# Designing a minibinder for a Sphingomonas DUF306 protein

Our target is a DUF306 domain-containing protein from Sphingomonas, and the sequence here may be just one domain of it.

Target sequence: MRALALWSLVLLAGCSSEPPPAPQPTTSPTPTPRPTPSPRALKPGELPTPELDGATPLAGDWRYQASASGSAVRYESNGGASFTVRCDPQARRIIFGHPGQGRTIRLYVADAAATFPTQTVDGAAEAAVTTGQTFLDALARADTIGLQVDDGAVAQLPGDKAIGTVVQGCRPGLR

The site centres on an exposed strand around A113 and T115, with a loop at A110 and D111 leading into it. Nearby lie a helix carrying T134 and F135 and a long loop through L47, P48 and T49.

We begin with a 63-residue minibinder: QGYIRPSPRFLRRLAEREGEKLRTFEQFYRYLQRYFGVAYSPREREELRAYFRYFLRLYRERR

Computed backbone of the complex, before any changes:
Amino acid sequence: MRALALWSLVLLAGCSSEPPPAPQPTTSPTPTPRPTPSPRALKPGELPTPELDGATPLAGDWRYQASASGSAVRYESNGGASFTVRCDPQARRIIFGHPGQGRTIRLYVADAAATFPTQTVDGAAEAAVTTGQTFLDALARADTIGLQVDDGAVAQLPGDKAIGTVVQGCRPGLR
Amino acid sequence: QGYIRPSPRFLRRLAEREGEKLRTFEQFYRYLQRYFGVAYSPREREELRAYFRYFLRLYRERR
């Protein structure tokens, strides 16, 4: 009564690794971008207003450029976002610019939101506005500016006093 | 030019200063047209009715 050794049966353990080494995952888990939320329906009595909250903060800088033919200020972010406010003195217009595609530029400040249709100019989306627009004054005073191209994400930019310099320099009384 | 919409902050200040004068949507609408220097499309005009209802609510809540 001692057949326990028969368990050692001879199992041909050597052929156990028939499968190749476990395959590595064929797809690396890439962080899936969070889905953009759909525009939510307004609650009863809720105002259809622009939103500055929930915008992704940007690190970046405003750079001012003066010239005899007009002035401009450009925001450049670390994420590659760019936004330009320039004077076109011949047209007597302020030009909002975004390098890239877009049919609208939306700007959000504390007192107002504005939506500007754009045209493509040299591969950039540009919107021209008259220098007398009161929104330009609200923009020049803003501490924070929301920028949205089409239905994209709202980027928050710091305000900058150079915006007011460009705007005022484009108005007739300052030339 | 552009579609310029007042913020809730602007509407609160407007209700405080002009709430007695801006009693109809047409008066409110014309005020915004003059203030922002814009012409609104028919679709934009209809959206501004919601802004007017909110403005009236702010005015009532003052008093």

The binder's Y3 and R5 pair with that strand through backbone hydrogen bonds, while its S7, R9, F10 and R13 gather around target D111. Every structure here is a prediction, and every binding outcome is computed from those structures, not measured. Each trial is compared with the working design, the best so far.

## 1. I4H and S7H

Together, I4H and S7H are predicted to impair binding severely. Beforehand, binder I4 rests against target F135, and binder S7 hydrogen-bonds to the backbone of target A110 and D111. With the histidines, no reliable pose emerges. Their rings may be too bulky, but we cannot tell which is responsible. Neither is kept.

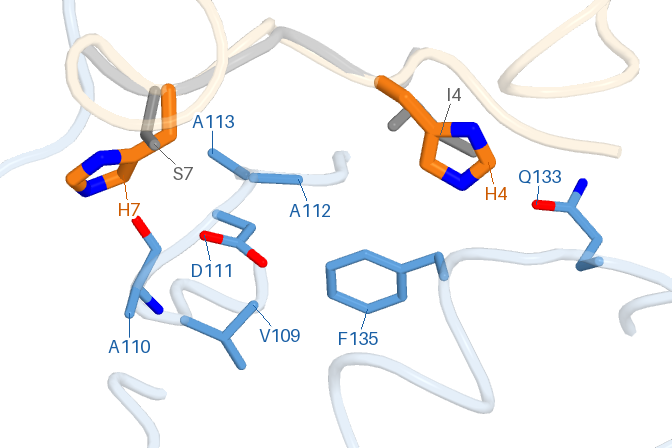
I4H and S7H laid onto the earlier pose near target D111 and F135, with old side chains gray, new ones orange and target residues blue. These views use one predicted model apiece and draw its polar contacts as dashes; the text follows the consensus of the predictions, so the two can differ.

## 2. R5Y and R9K

This pair, R5Y and R9K, is predicted to diminish binding. Binder Y5 keeps the backbone bond to target A113. K9, however, loses the arginine's salt bridge to target D111 and only grazes the surface, and binder P8 leaves target T49. The missing salt bridge is a plausible cause, though the edits are not separated. We drop both.

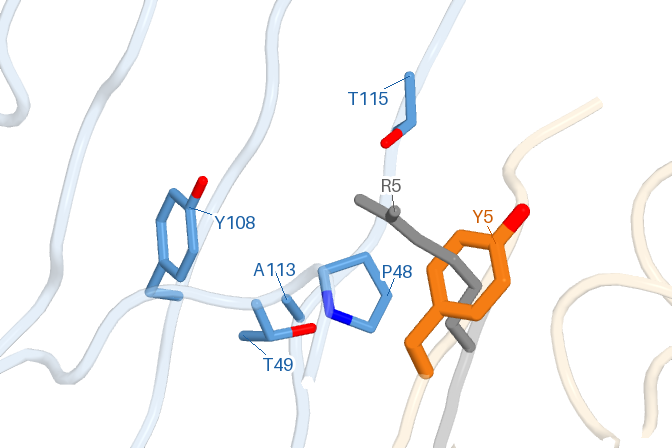
R5Y beside target T49, A113 and T115.

## 3. R5V

On its own, R5V is predicted to improve binding. The backbone bond to target A113 remains, and the valine now nestles against that alanine too. Valine favors strands, and its short, nonpolar side chain probably suits this surface better than a long, charged one. V5 joins the working design.

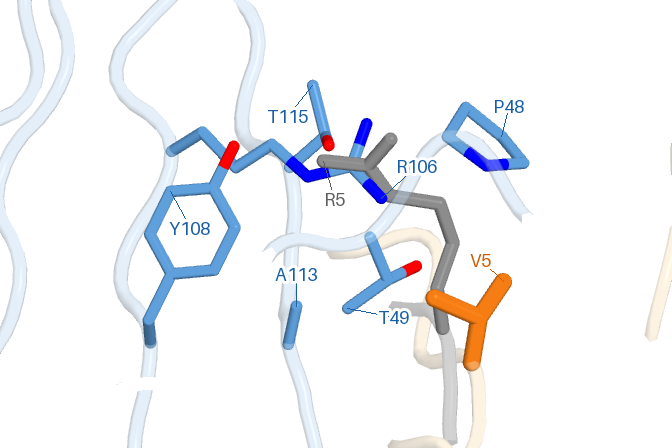
R5V near target R106, Y108 and A113.

## 4. Y3F and Y51H

Combining Y3F with Y51H is predicted to boost binding. Binder F3 preserves the backbone bond to target T115. In the binder's third helix, H51 retains the hydrogen bond to target T49 but leans on P48 instead of L47, and binder Y54 also reaches target P48. The smaller ring may let this helix settle better, although the gain belongs to the pair. Both go forward.

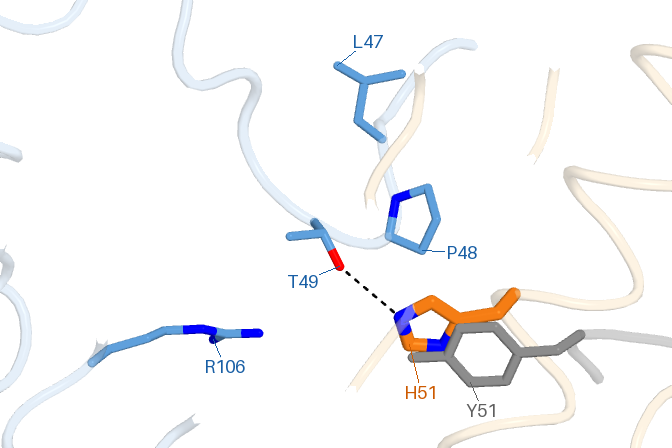
Y51H beside target L47, P48 and T49.

## 5. P8M

With P8M, binding is predicted to diminish sharply. At the start of the binder's first helix, the proline sits against target L47, T49 and E51, whereas methionine merely brushes T49. The pose shifts, and despite some new contacts, binder R12 loses its salt bridge to target E51. A compact, rigid ring seems to fit best here, so P8 stays.

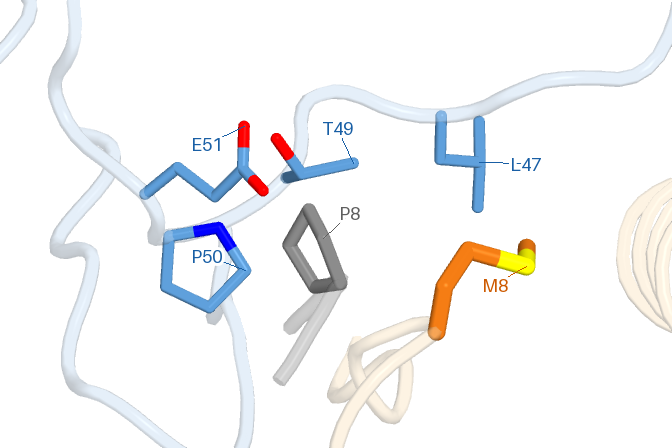
P8M beside target L47, T49, P50 and E51.

## 6. I4F

I4F is predicted to impair binding greatly. The isoleucine in the binder's strand touches target F135, and phenylalanine touches both T134 and F135. The contacts alone don't explain the loss; perhaps the ring is an awkward shape for this space. We retain I4.

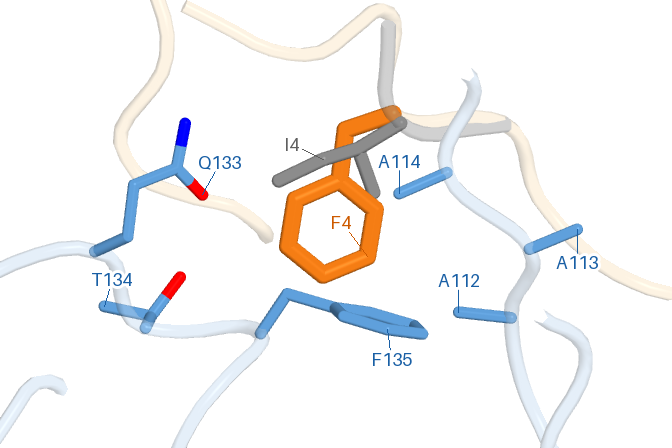
I4F near target T134 and F135, with the old binder laid onto the new pose.

## 7. E47K

The charge reversal E47K is predicted to diminish binding substantially. Binder E47, in the third helix, only skims target P39, and lysine finds no lasting partner. So little contact cannot account for the result, which might reflect overall charge or the binder's own fold. The glutamate remains.

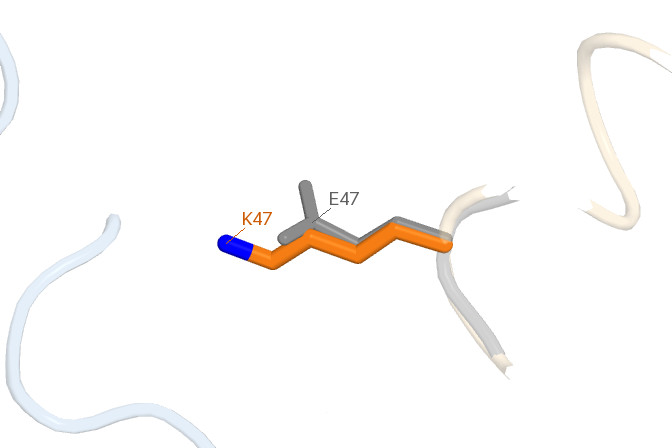
E47K, with the old binder laid onto the new pose and no target residue close enough to draw.

## 8. R9W

Next comes R9W, which is predicted to impair binding. Binder R9 lies against target A110 and forms a salt bridge with D111. Tryptophan, being uncharged, cannot make that bridge and meets target P25 instead. The pose moves, breaking the links from binder R12 and H51 to target E51 and T49. As in trial 2, arginine looks the better partner for the aspartate, and we keep it.

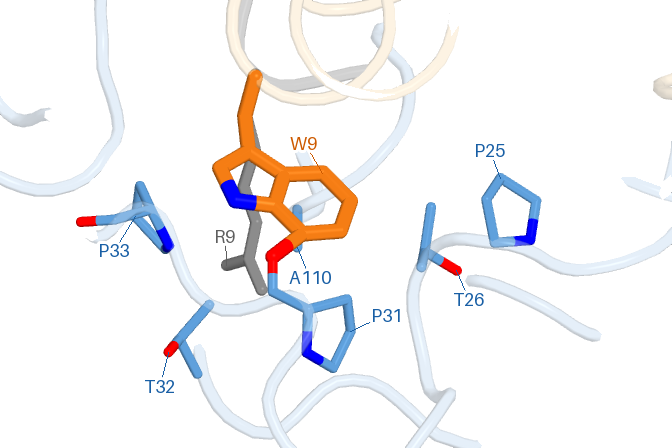
R9W near target P25, P33 and A110, with the old binder laid onto the new pose.

## 9. I4F and P8H

Made together, I4F and P8H are predicted to diminish binding drastically. Binder I4 and P8 had touched target F135 and the loop around T49 respectively, but now the binder cannot be placed with confidence. I4F is already costly alone, so the histidine's share is unclear. Both are set aside.

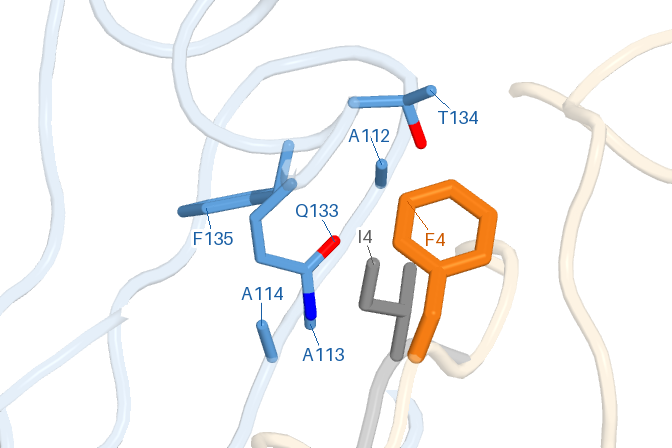
I4F near target A112, T134 and F135.

## 10. I4Y

For I4Y, binding is predicted to be heavily impaired. Where isoleucine meets target F135, tyrosine spreads across A112, T134 and F135, while binder H51 loses its hydrogen bond to target T49. As with phenylalanine, broader contact does not help, suggesting that large rings fit poorly here. I4 stays.

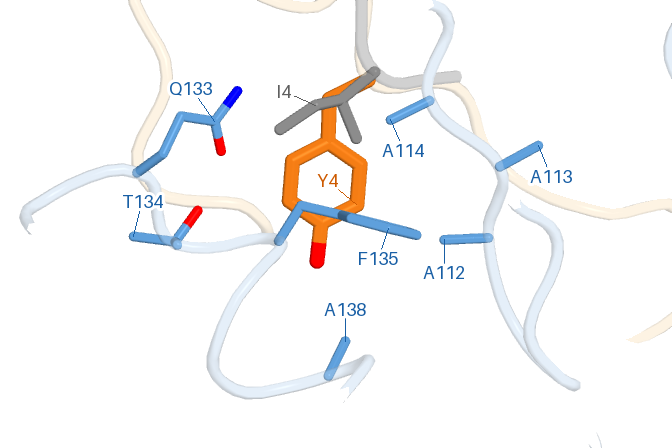
I4Y among target A112, T134, F135 and A138.

## 11. F36L and E47Y

F36L with E47Y is predicted to impair binding by a wide margin. In the binder's second helix, L36 maintains the backbone hydrogen bond to target T134 but gives up the phenylalanine's contact with A112. Binder Y47 scarcely reaches target P48. The lost packing may matter, yet replacing E47 alone was also costly, so either edit could be responsible. Neither goes forward.

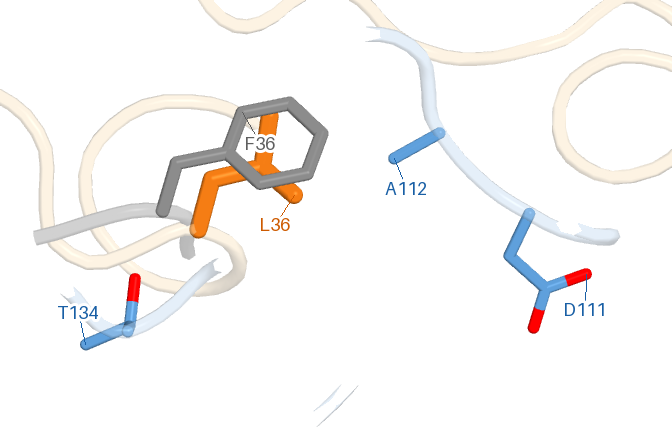
F36L near target D111, A112 and T134.

## 12. V5F and R13H

Here V5F and R13H are predicted to diminish binding greatly. Binder F5 holds the backbone bond to target A113 and extends onto R106 and A114. H13, shorter than arginine and mostly neutral, loses the salt bridge to target D111, and the pose shifts. Crowding along the strand and the lost charge are both plausible causes. The working design is unchanged.

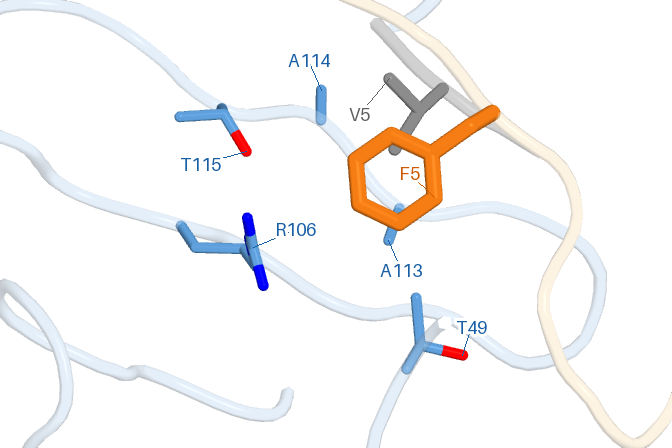
V5F beside target R106, A113 and A114.

## 13. S7T and A50P

The combination of S7T and A50P is predicted to improve binding. In the loop after the binder's strand, T7 keeps hydrogen bonds to target A110 and D111, and its packing widens from D111 to include A110 and A112. Binder P50 touches target L42, as alanine did. The gain comes even though binder I4 parts from target F135 and binder H51 loses its bond to target T49. Threonine's extra methyl may fill a small gap, but we cannot credit it separately. We adopt both.

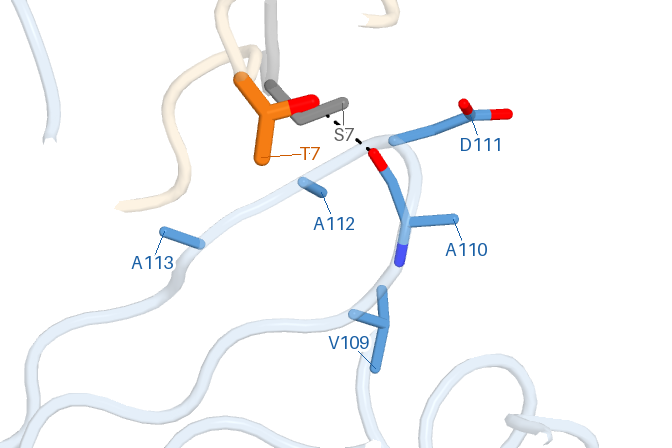
S7T against target A110, D111 and A112.

## 14. H51Y

Restoring tyrosine with H51Y is predicted to impair binding severely. Histidine contacts target P48, while tyrosine covers L47, P48 and T49. Meanwhile binder Y54 loses target P48, and binder Q1 stops resting on target T130. The larger ring may displace its neighbor, which fits trial 4 and isolates a preference for histidine in this design. H51 stays.

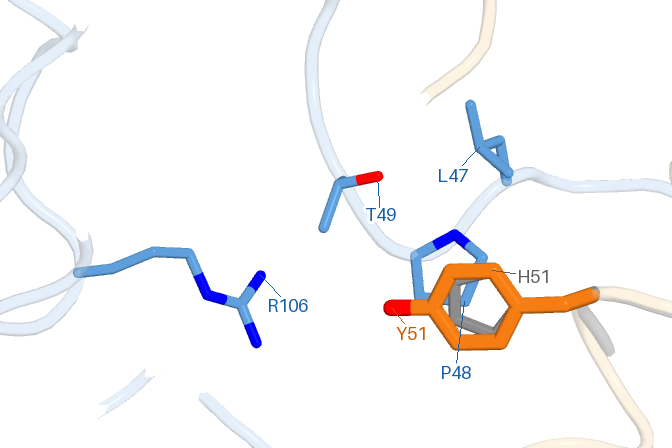
H51Y beside target L47, P48 and T49.

## 15. F3Q

F3Q is predicted to diminish binding. The backbone bond to target T115 survives, binder P8 gains contact with target P50, and binder Q1 loses its packing against target T130. These changes offer no clear explanation, though phenylalanine may support the binder's strand better. We keep F3.

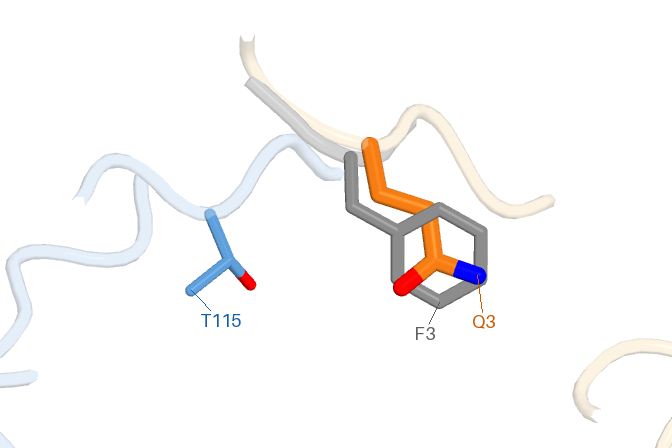
F3Q beside target T115.

## 16. V5I and P8S

With V5I and P8S, binding is predicted to diminish steeply. Binder I5 keeps valine's contacts and adds target T49. Binder S8 still touches target L47 and hydrogen-bonds to the T49 backbone, but lacks proline's packing against T49 and E51. Binder R9 also slips off target A110. Losing the proline is the likelier cause, given trial 5, but remains an inference. Neither edit is kept.

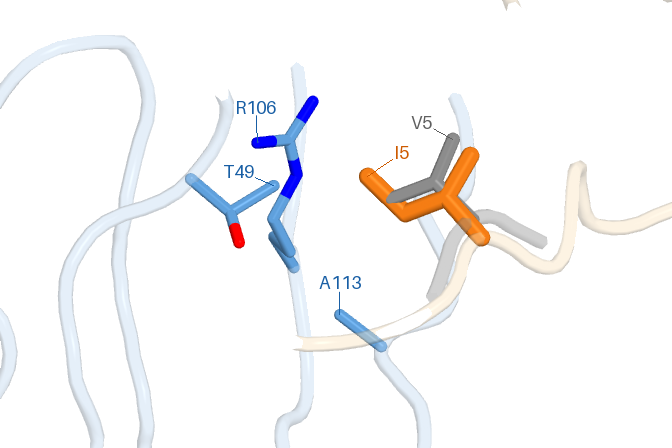
V5I near target T49, R106 and A113.

## What this target wants

The best design overall comes from trial 13 and carries Y3F, R5V, S7T, A50P and Y51H. It has a confidently modelled interface and is predicted to bind far better than the starting design.

Final sequence: QGFIVPTPRFLRRLAEREGEKLRTFEQFYRYLQRYFGVAYSPREREELRPHFRYFLRLYRERR

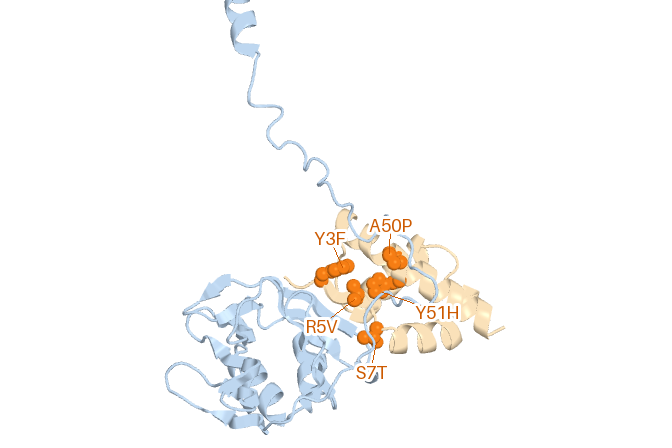
The whole final complex, with the target pale blue, the binder pale orange and side chains that differ from the start as orange spheres.

The predictions favor a binder strand that pairs with target A113 and T115, carrying phenylalanine at position 3 and a small, branched valine at 5. At binder position 4 they favor isoleucine over aromatic rings, even though it no longer touches target F135 in the final model.

Around target A110 to A112, the favored arrangement has threonine at binder position 7, phenylalanines at 10 and 36, and arginines at 9 and 13 to pair with target D111. Of these positions, only 9 was varied alone.

Along the target's loop from L42 to E51, the predictions favor proline at binder position 8 and histidine at 51, supported by binder R12, P50 and Y54. They disfavor replacing binder E47, despite its minimal contact. Above all, they caution against bulk for its own sake: larger rings at binder positions 4 and 51 touch more of the target, yet are predicted to impair binding.